Substitutions in a minibinder against macadamia DSC1

The target is the disease resistance-like protein DSC1 from Macadamia integrifolia.

Target sequence: MVSEVESSNFDMFINFRGEDTRNIFVGHLYSALKRKGIRGFIDSKDLRKGEDIGKLLNIIKGSKLSIAVFSQRYIESKWCLRELAQMLECHGTGQIILPIFFKVEPSDVKNQTGHFEISPQTLSEEAPKTLSIWKDALRAAGNKSGWVIGDR

Starting binder, 72 residues: EEEEEIEELKREFFEALRRAQRAIRKRHEEEGGEGELTDEQIEYMAEEIVEKAAQFFRRLRRLRRRLRRRRR

A model of the two together, with the target as the first chain:
């Protein structure tokens, strides 16, 4: 009866929009994790569809490193934004958040410009408080030290 | 005290990543590359991120074991 929770212990949580990255970067990242014997979680799609927010939060909390992979259509995924906000809220002892700016500019993430402009067309009419939380999360993530994988 | 040692590990992780990123970009430029990195270079970047993360995880584990022993 006891101990089932510990089977969900991951070293790394990866926050990404699958349609944008199409396993170019994220696929390479996962393959490298497997070669090093590091337990990385990349299957949030199933938890998102099941709306199991509690399990998703537990995985984020248990991770030593969370990677946010920003891409051109990232903000079209409400789940990406929800996860990002949770990653930043759970940022605690020993945890690291590493932003990866995949073919996007950090300044656009920070300032919510370009591909990261929040509008009714990009996100359905969410409550103003929710949008404020997501904007704050993007600003915080865009200000962190990260890697830019860009066109230039 | 424990938090200070963990923060130092975090700083070393990010410093190692910055050094790796600079080296990849410099090599790209030296090989006559302009603009976008190739898929092979992106794969190498992913490998470097994981390598540095693995080092960080090992060091964090060692630190936590040492702190448990010191509390006796």
């Amino acid at each position: 009866m006891v101990s089932e929770v510990e089977s969900s212990n991951f070293d790394m949580f990866i926050n990404f929009r699958g349609e944008d990255t199409r396993n170019i970067f994220v696929g390479h990242l996962y393959s490298a994790l497997k070669r090093k014997g590091i337990r990385g979680f990349i299957d949030s799609k199933d938890l998102r569809k099941g709306e199991d927010i509690g399990k998703l939060l537990n995985i984020i909390k248990g991770s030593k490193l969370s990677i946010a992979v920003f891409s051109q259509r990232y903000i079209e995924s409400k789940w990406c934004l929800r996860e990002l906000a949770q990653m930043l809220e759970c940022h605690g002892t020993g945890q690291i958040i590493l932003p990866i700016f995949f073919k996007v500019e950090p300044s656009d993430v920070k300032n919510q410009t370009g591909h990261f402009e929040i509008s009714p067309q990009t996100l359905s009419e969410e409550a103003p408080k929710t949008l404020s939380i997501w904007k704050d999360a993007l600003r915080a993530a865009g200000n962190k030290s990260g890697w830019v994988i860009g066109d230039r | 005290e424990e938090e200070e040692e963990i923060e130092e590990l975090k700083r070393e992780f990010f410093e190692a990543l910055r050094r790796a990123q600079r080296a990849i970009r410099k090599r790209h430029e030296e090989e006559g590359g302009e603009g976008e990195l190739t898929d092979e270079q992106i794969e190498y970047m992913a490998e470097e991120i994981v390598e540095k993360a693995a080092q960080f995880f090992r060091r964090l584990r060692r630190l936590r074991r040492r702190l448990r022993r010191r509390r006796r």

All structures and binding effects here are computed rather than measured.

The starting binder is the first template. Is changing its glutamate 3 to tryptophan (first helix) and phenylalanine 56 to methionine (second helix) predicted to be deleterious to binding?

Result: No, it is predicted to be neutral, and the template stays. Glu3 only grazes the target's Thr93, and tryptophan finds no lasting partner. Met56 rests against the target's Ile96 as phenylalanine does, so an aromatic ring seems dispensable there.

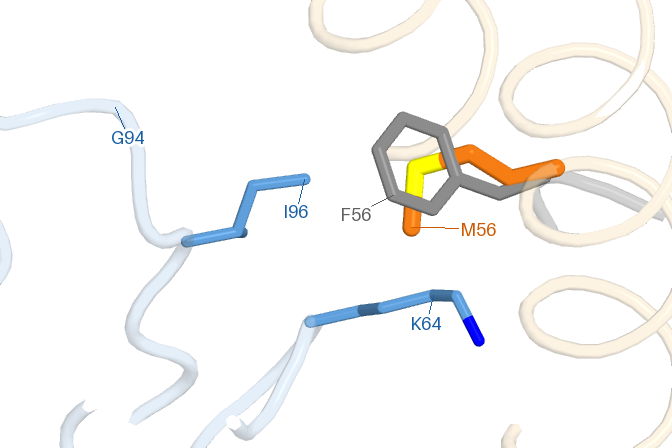
Phenylalanine 56 to methionine near target Lys64, Gly94 and Ile96, with the old side chain gray, the new one orange and target residues blue. These views use one predicted model apiece and draw its polar contacts as dashes; the text follows the consensus of the predictions, so the two can differ.

Is a design with glutamate 43 to leucine and isoleucine 49 to tyrosine, both in the second helix, expected to keep, gain or lose binding?

Result: It is expected to keep it, and neither substitution is adopted. Leu43 lies against the target's His28, like the glutamate. Tyr49 retains the target's Trp147 and trades Phe25 for Leu29, Ile67 and Ile100. This hydrophobic patch apparently has room for a ring, without any net reward.

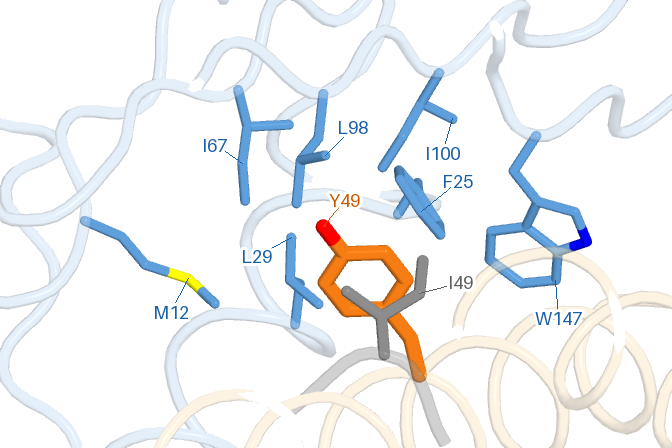
Isoleucine 49 to tyrosine, with target Phe25, Leu29, Ile67, Ile100 and Trp147.

Is glutamine 21 to leucine (first helix) with methionine 45 to tryptophan (second helix) likely to harm binding?

Result: Yes, it is predicted to be harmful, so the template stands. Leu21 still touches the target's Trp147, but it has no amide to hydrogen-bond to the backbone of Val148. Trp45 keeps the target's Ile149 and loses Trp147. Either loss could matter.

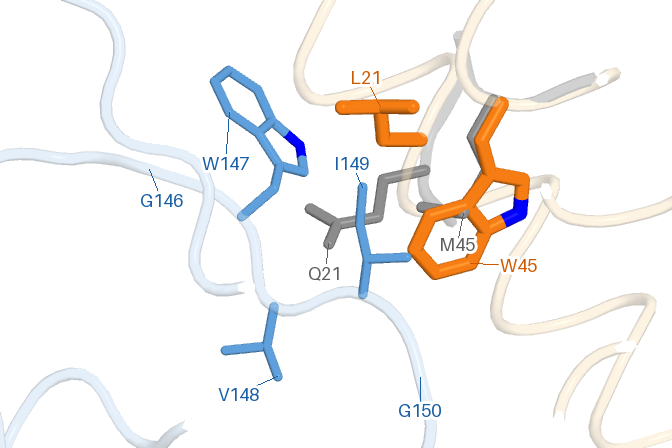
Glutamine 21 to leucine and methionine 45 to tryptophan, with target Trp147, Val148 and Ile149.

True or false: a design with aspartate 39 to glutamate and glutamate 51 to lysine, both in the second helix, would outperform the template in predicted binding.

Result: False, the two would tie, and the template remains. The longer Glu39 preserves the hydrogen bond to the target's His28. Lys51 gives up the salt bridge to the target's Lys36, which suggests that this bridge is not essential here.

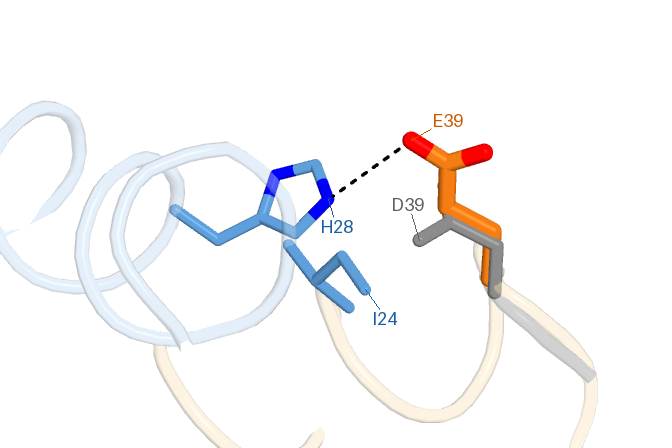
Aspartate 39 to glutamate, with target Ile24 and His28.

What verdict would you give lysine 10 to histidine (first helix) with alanine 46 to threonine (second helix)?

Result: Unfavourable; predicted binding goes down, and both are dropped. His10 still packs against the target's Gly94 and Ile96, while its backbone hydrogen bond moves from Gln95 to Gly94. Ala46 nestles against the target's Phe25, His28 and Leu29, but threonine keeps only Leu29. The binder's Asp39 also loses its bond to His28, so a branched side chain may crowd this close approach.

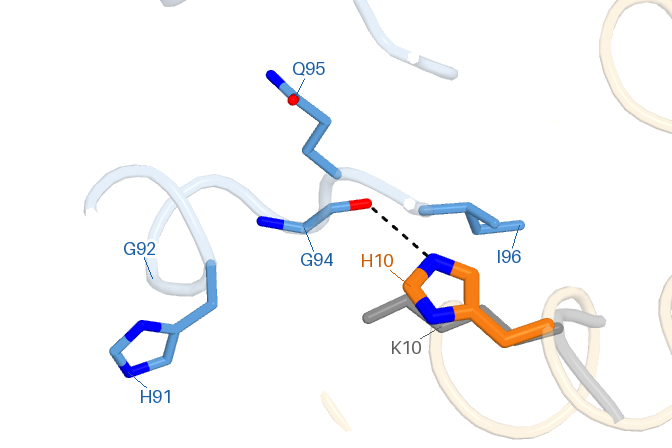
Lysine 10 to histidine, with target Gly94, Gln95 and Ile96.

With isoleucine 49 to threonine and phenylalanine 57 to leucine in the second helix, is the binder predicted to hold on as well as before?

Result: Yes, about as well in the model, and the template is unchanged. Thr49 swaps the target's Phe25 and Trp147 for Leu29. Leu57 keeps the target's Asp11 and Lys64 but falls short of Met12, Ile38 and Leu65. The contacts alone do not explain why so much lost packing is tolerated.

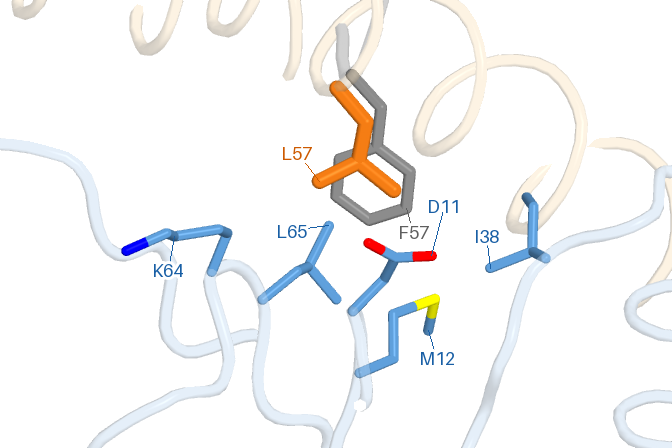
Phenylalanine 57 to leucine, with target Asp11, Met12, Ile38, Lys64 and Leu65.

Is glutamate 47 to isoleucine with phenylalanine 57 to histidine, both in the second helix, predicted to be deleterious?

Result: Yes, the model finds it deleterious, and it is set aside. Uncharged Ile47 cannot form glutamate's salt bridge to the target's Arg35. His57 keeps only the target's Asp11 and Lys64, as leucine does in the preceding tie. That points toward the missing bridge, although histidine's polarity may also contribute.

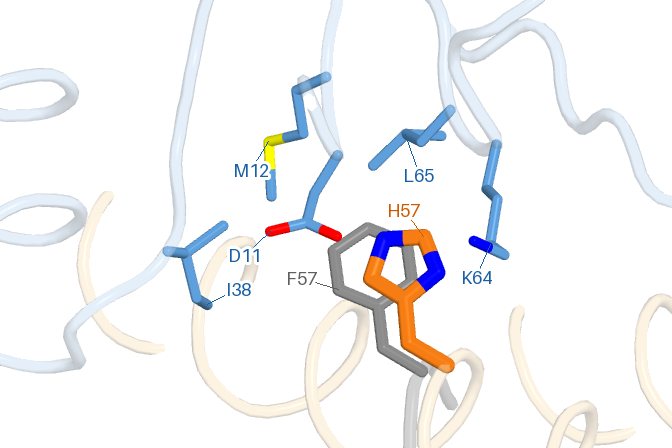
Phenylalanine 57 to histidine, with target Asp11, Met12, Ile38, Lys64 and Leu65.

Would you expect alanine 20 to leucine (first helix) with glutamate 47 to methionine (second helix) to keep, gain or lose binding?

Result: It is expected to lose binding, so the template stays. Leu20 meets the target's Trp147, as alanine does. Met47 merely brushes the target's Ala32 and Arg35. The salt bridge is again missing, which makes it the likelier cause.

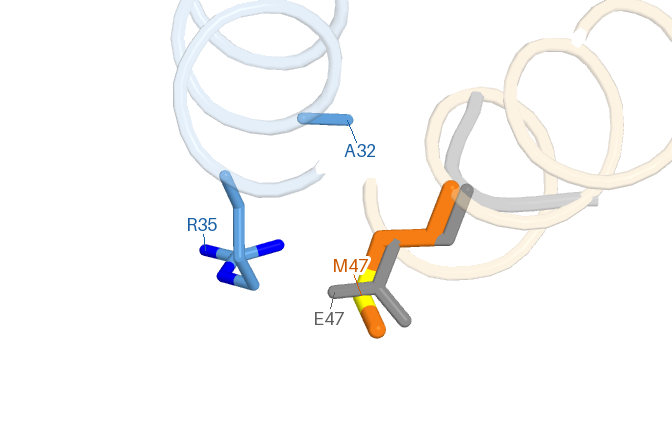
Glutamate 47 to methionine, with target Ala32 and Arg35.

Is glutamate 47 to aspartate with phenylalanine 57 to methionine, both in the second helix, likely to harm binding?

Result: No, it is predicted to be neutral, and neither is retained. Asp47 preserves the bridge to the target's Arg35, supporting the idea that charge matters more than length here. Met57 covers the target's Asp11, Ile38 and Lys64, though not Met12 or Leu65.

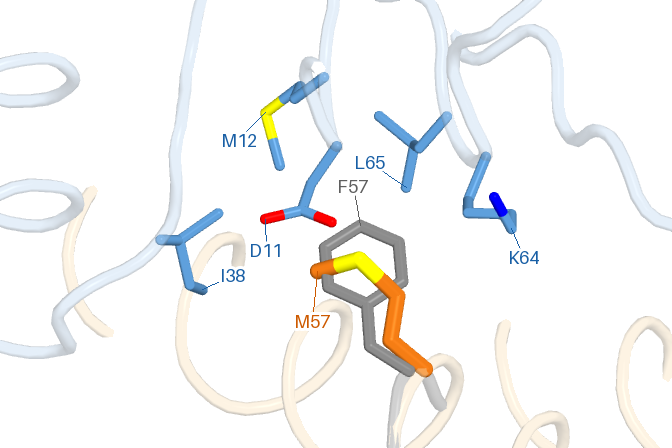
Phenylalanine 57 to methionine, with target Asp11, Met12, Ile38, Lys64 and Leu65.

True or false: leucine 37 to proline (connecting loop) with valine 50 to methionine (second helix) would outperform the template in predicted binding.

Result: True, and this design becomes the template. Pro37 settles against the target's Gly150, which leucine hardly reaches. Met50 keeps valine's contacts with the target's Ala32 and Leu33, leaves Lys36, and extends to Met12, Leu29 and Ile38. The binder's Glu47 also gains a bridge to the target's Lys36. A long, flexible side chain plausibly fills this hydrophobic pocket better, but proline may share the credit.

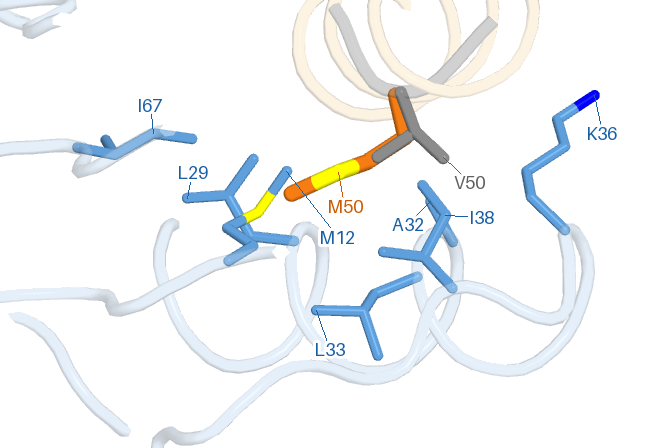
Valine 50 to methionine, with target Met12, Leu29, Ala32, Leu33, Lys36 and Ile38.

What is your verdict on alanine 46 to arginine with alanine 54 to isoleucine, both in the second helix?

Result: Very unfavourable; predicted binding falls sharply, and both are discarded. The model cannot place this binder reliably, so its contacts are unknown. In the template, Ala46 faces the target's Phe25, His28 and Leu29, and Ala54 touches Ile38. Extra bulk at either spot could push the helix away.

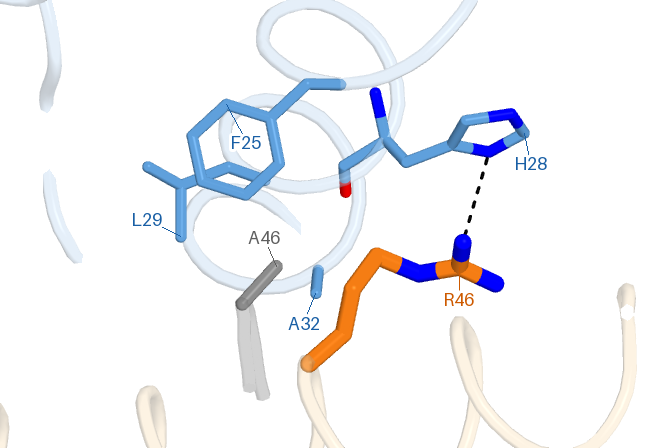
Alanine 46 to arginine, with target Phe25, His28, Leu29 and Ala32.

With lysine 10 to methionine (first helix) and glutamate 51 to serine (second helix), is the binder expected to hold on as well as the template?

Result: No, it is predicted to hold on less well, and the template stands. Met10 keeps the target's Ile96 but loses the hydrogen bond to the Gly94 backbone. Ser51 loses both packing and the salt bridge with the target's Lys36. Since an earlier design tolerates losing that bridge, Lys10 may be the greater loss.

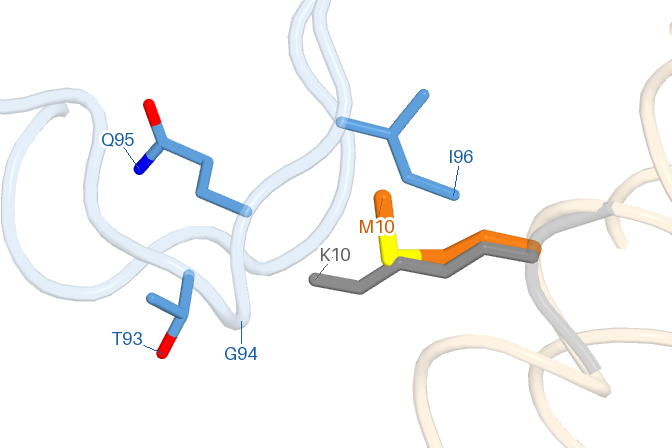
Lysine 10 to methionine, with target Thr93, Gly94, Gln95 and Ile96.

Is glutamate 51 to tyrosine with alanine 53 to glutamate, both in the second helix, predicted to be deleterious?

Result: Yes, severely so in the model, and neither is kept. No dependable bound arrangement emerges. Ala53 sits just within reach of the target's Met12, Ile38 and Leu65, where burying a charge would probably be costly. Tyrosine also removes the acid that pairs with the target's Lys36.

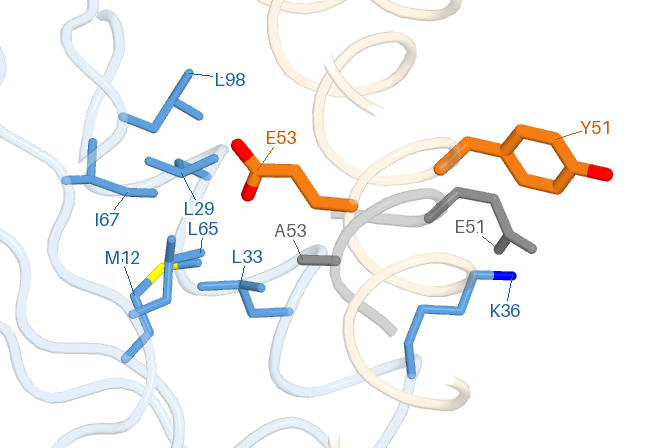
Glutamate 51 to tyrosine and alanine 53 to glutamate, with target Met12, Leu33, Lys36 and Leu65.

Should glutamine 21 to alanine (first helix) with glutamate 48 to alanine (second helix) be expected to keep, gain or lose binding?

Result: It is expected to lose binding, and the template remains. Both alanines touch the target's Trp147, which Glu48 only skims. However, Gln21's hydrogen bonds to the target's backbone at Gly146 and Val148 disappear. As with leucine at 21, the missing amide is a plausible cause.

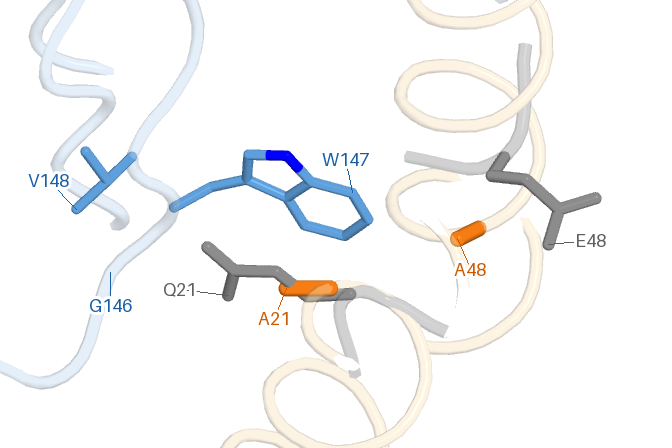
Glutamine 21 to alanine and glutamate 48 to alanine, with target Gly146, Trp147 and Val148.

Is isoleucine 42 to leucine with phenylalanine 57 to leucine, both in the second helix, likely to harm binding?

Result: No, it is predicted to be beneficial, and this design becomes the template. Ile42 touches only the target's Phe25, whereas leucine, branching farther from the backbone, also reaches Phe102 and Ile149. Leu57 keeps the target's Asp11, Ile38 and Lys64 but loses Met12 and Leu65. Better hydrophobic packing at 42 is the likelier explanation, though no design tests it alone.

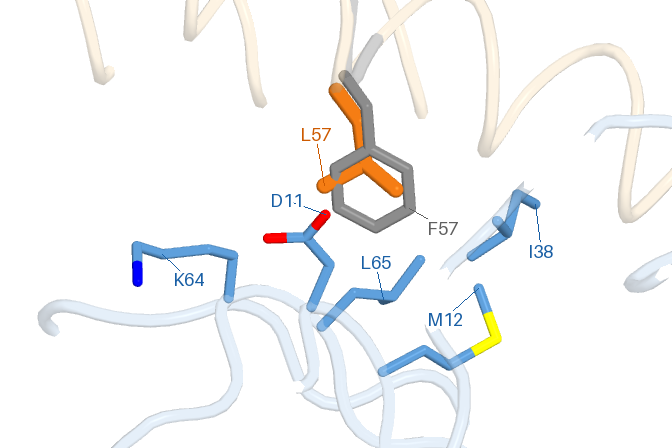
Phenylalanine 57 to leucine, with target Asp11, Met12, Ile38, Lys64 and Leu65.

True or false: leucine 17 to valine (first helix) with glutamate 36 to proline (loop) would outperform the template in predicted binding.

Result: False, they would tie, and the template stays. The shorter Val17 keeps the target's Trp147 but loses Leu98. Pro36 still touches the target's Asp151 while forfeiting the salt bridge to Lys103, which therefore seems expendable.

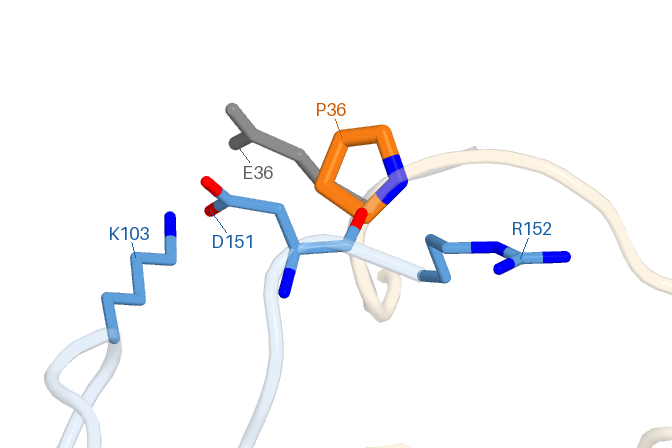
Glutamate 36 to proline, with target Lys103, Asp151 and Arg152.

How would you judge glutamate 36 to aspartate with proline 37 to glutamine, both in the loop?

Result: Neutral; predicted binding is flat, and neither is adopted. Asp36 keeps the bridge to the target's Lys103 but sits near the like-charged Asp151. In this template Pro37 makes only faint contact, whereas Gln37 hydrogen-bonds to the target's Lys103 and the Gly150 backbone. Repulsion may offset the new bonds.

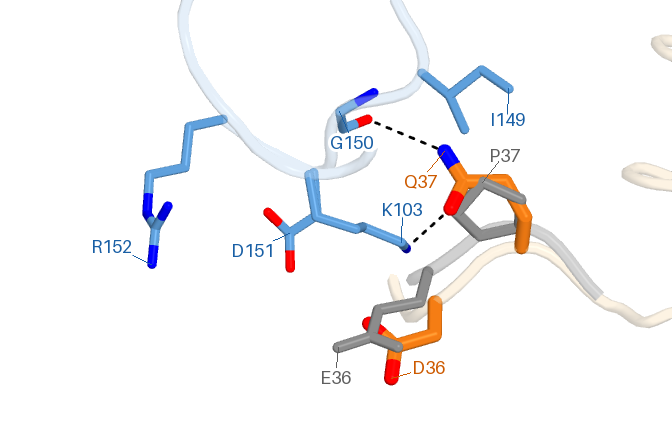
Glutamate 36 to aspartate and proline 37 to glutamine, with target Lys103, Gly150 and Asp151.

With methionine 50 to arginine and glutamate 51 to tyrosine in the second helix, is the binder predicted to hold on as well as before?

Result: No, it is predicted to hold on far less well, and both are dropped. Arg50 loses the target's Met12 and Leu29, bringing a positive charge against Ala32, Leu33, Ile38 and the like-charged Lys36. Tyr51 has no stable partner, and the binder's Leu42 loses the target's Phe25 and Phe102. Charge probably suits this pocket poorly, but Tyr51 appears in another steep decline and could also be responsible.

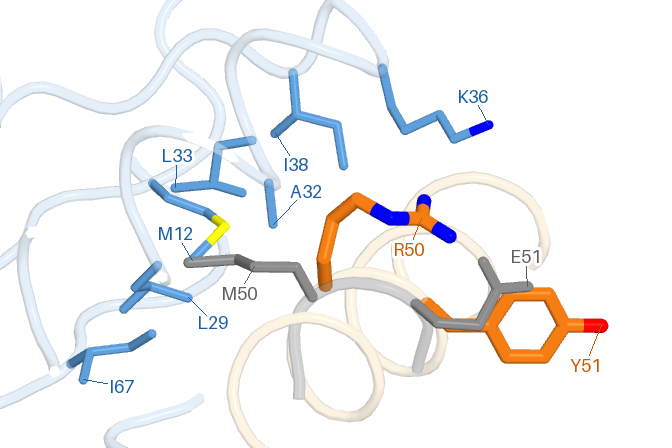
Methionine 50 to arginine and glutamate 51 to tyrosine, with target Met12, Leu29, Ala32, Leu33, Lys36 and Ile38.

The best design carries leucine 37 to proline, isoleucine 42 to leucine, valine 50 to methionine and phenylalanine 57 to leucine. It is predicted to bind better than the starting binder, with a confidently modelled interface.

Final sequence: EEEEEIEELKREFFEALRRAQRAIRKRHEEEGGEGEPTDEQLEYMAEEIMEKAAQFLRRLRRLRRRLRRRRR

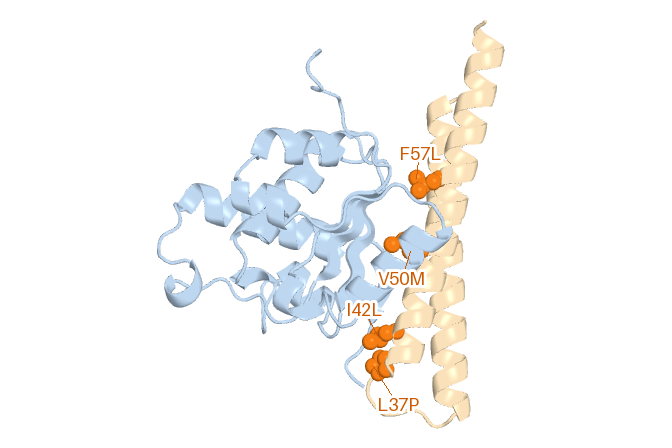
The final complex, with the target pale blue, the binder pale orange and the side chains that differ from the start as orange spheres.

The predictions favor a hydrophobic face, with the caveat that every substitution is tested in a pair. On the binder's second helix, they favor methionine at 50 for the target's Met12, Leu29, Ala32 and Leu33, leucine at 42 for Phe25, Phe102 and Ile149, and small alanines at 46, 53 and 54. The binder's Phe13 and Phe14 cover the target's Ile96, while Leu17, Ala20, Ile24, Met45 and Ile49 gather around Trp147.

Among polar contacts, they favor an acid at binder position 47 for the target's Arg35, and Gln21 and Lys10 for bonds to the target's backbone. The loop and positions 49 and 56 appear forgiving, and 57 accepts several nonpolar side chains. The features to avoid, as modelled, are extra bulk at 46, charge at 50 or 53, tyrosine at 51, and loss of the polar groups at 21 and 47.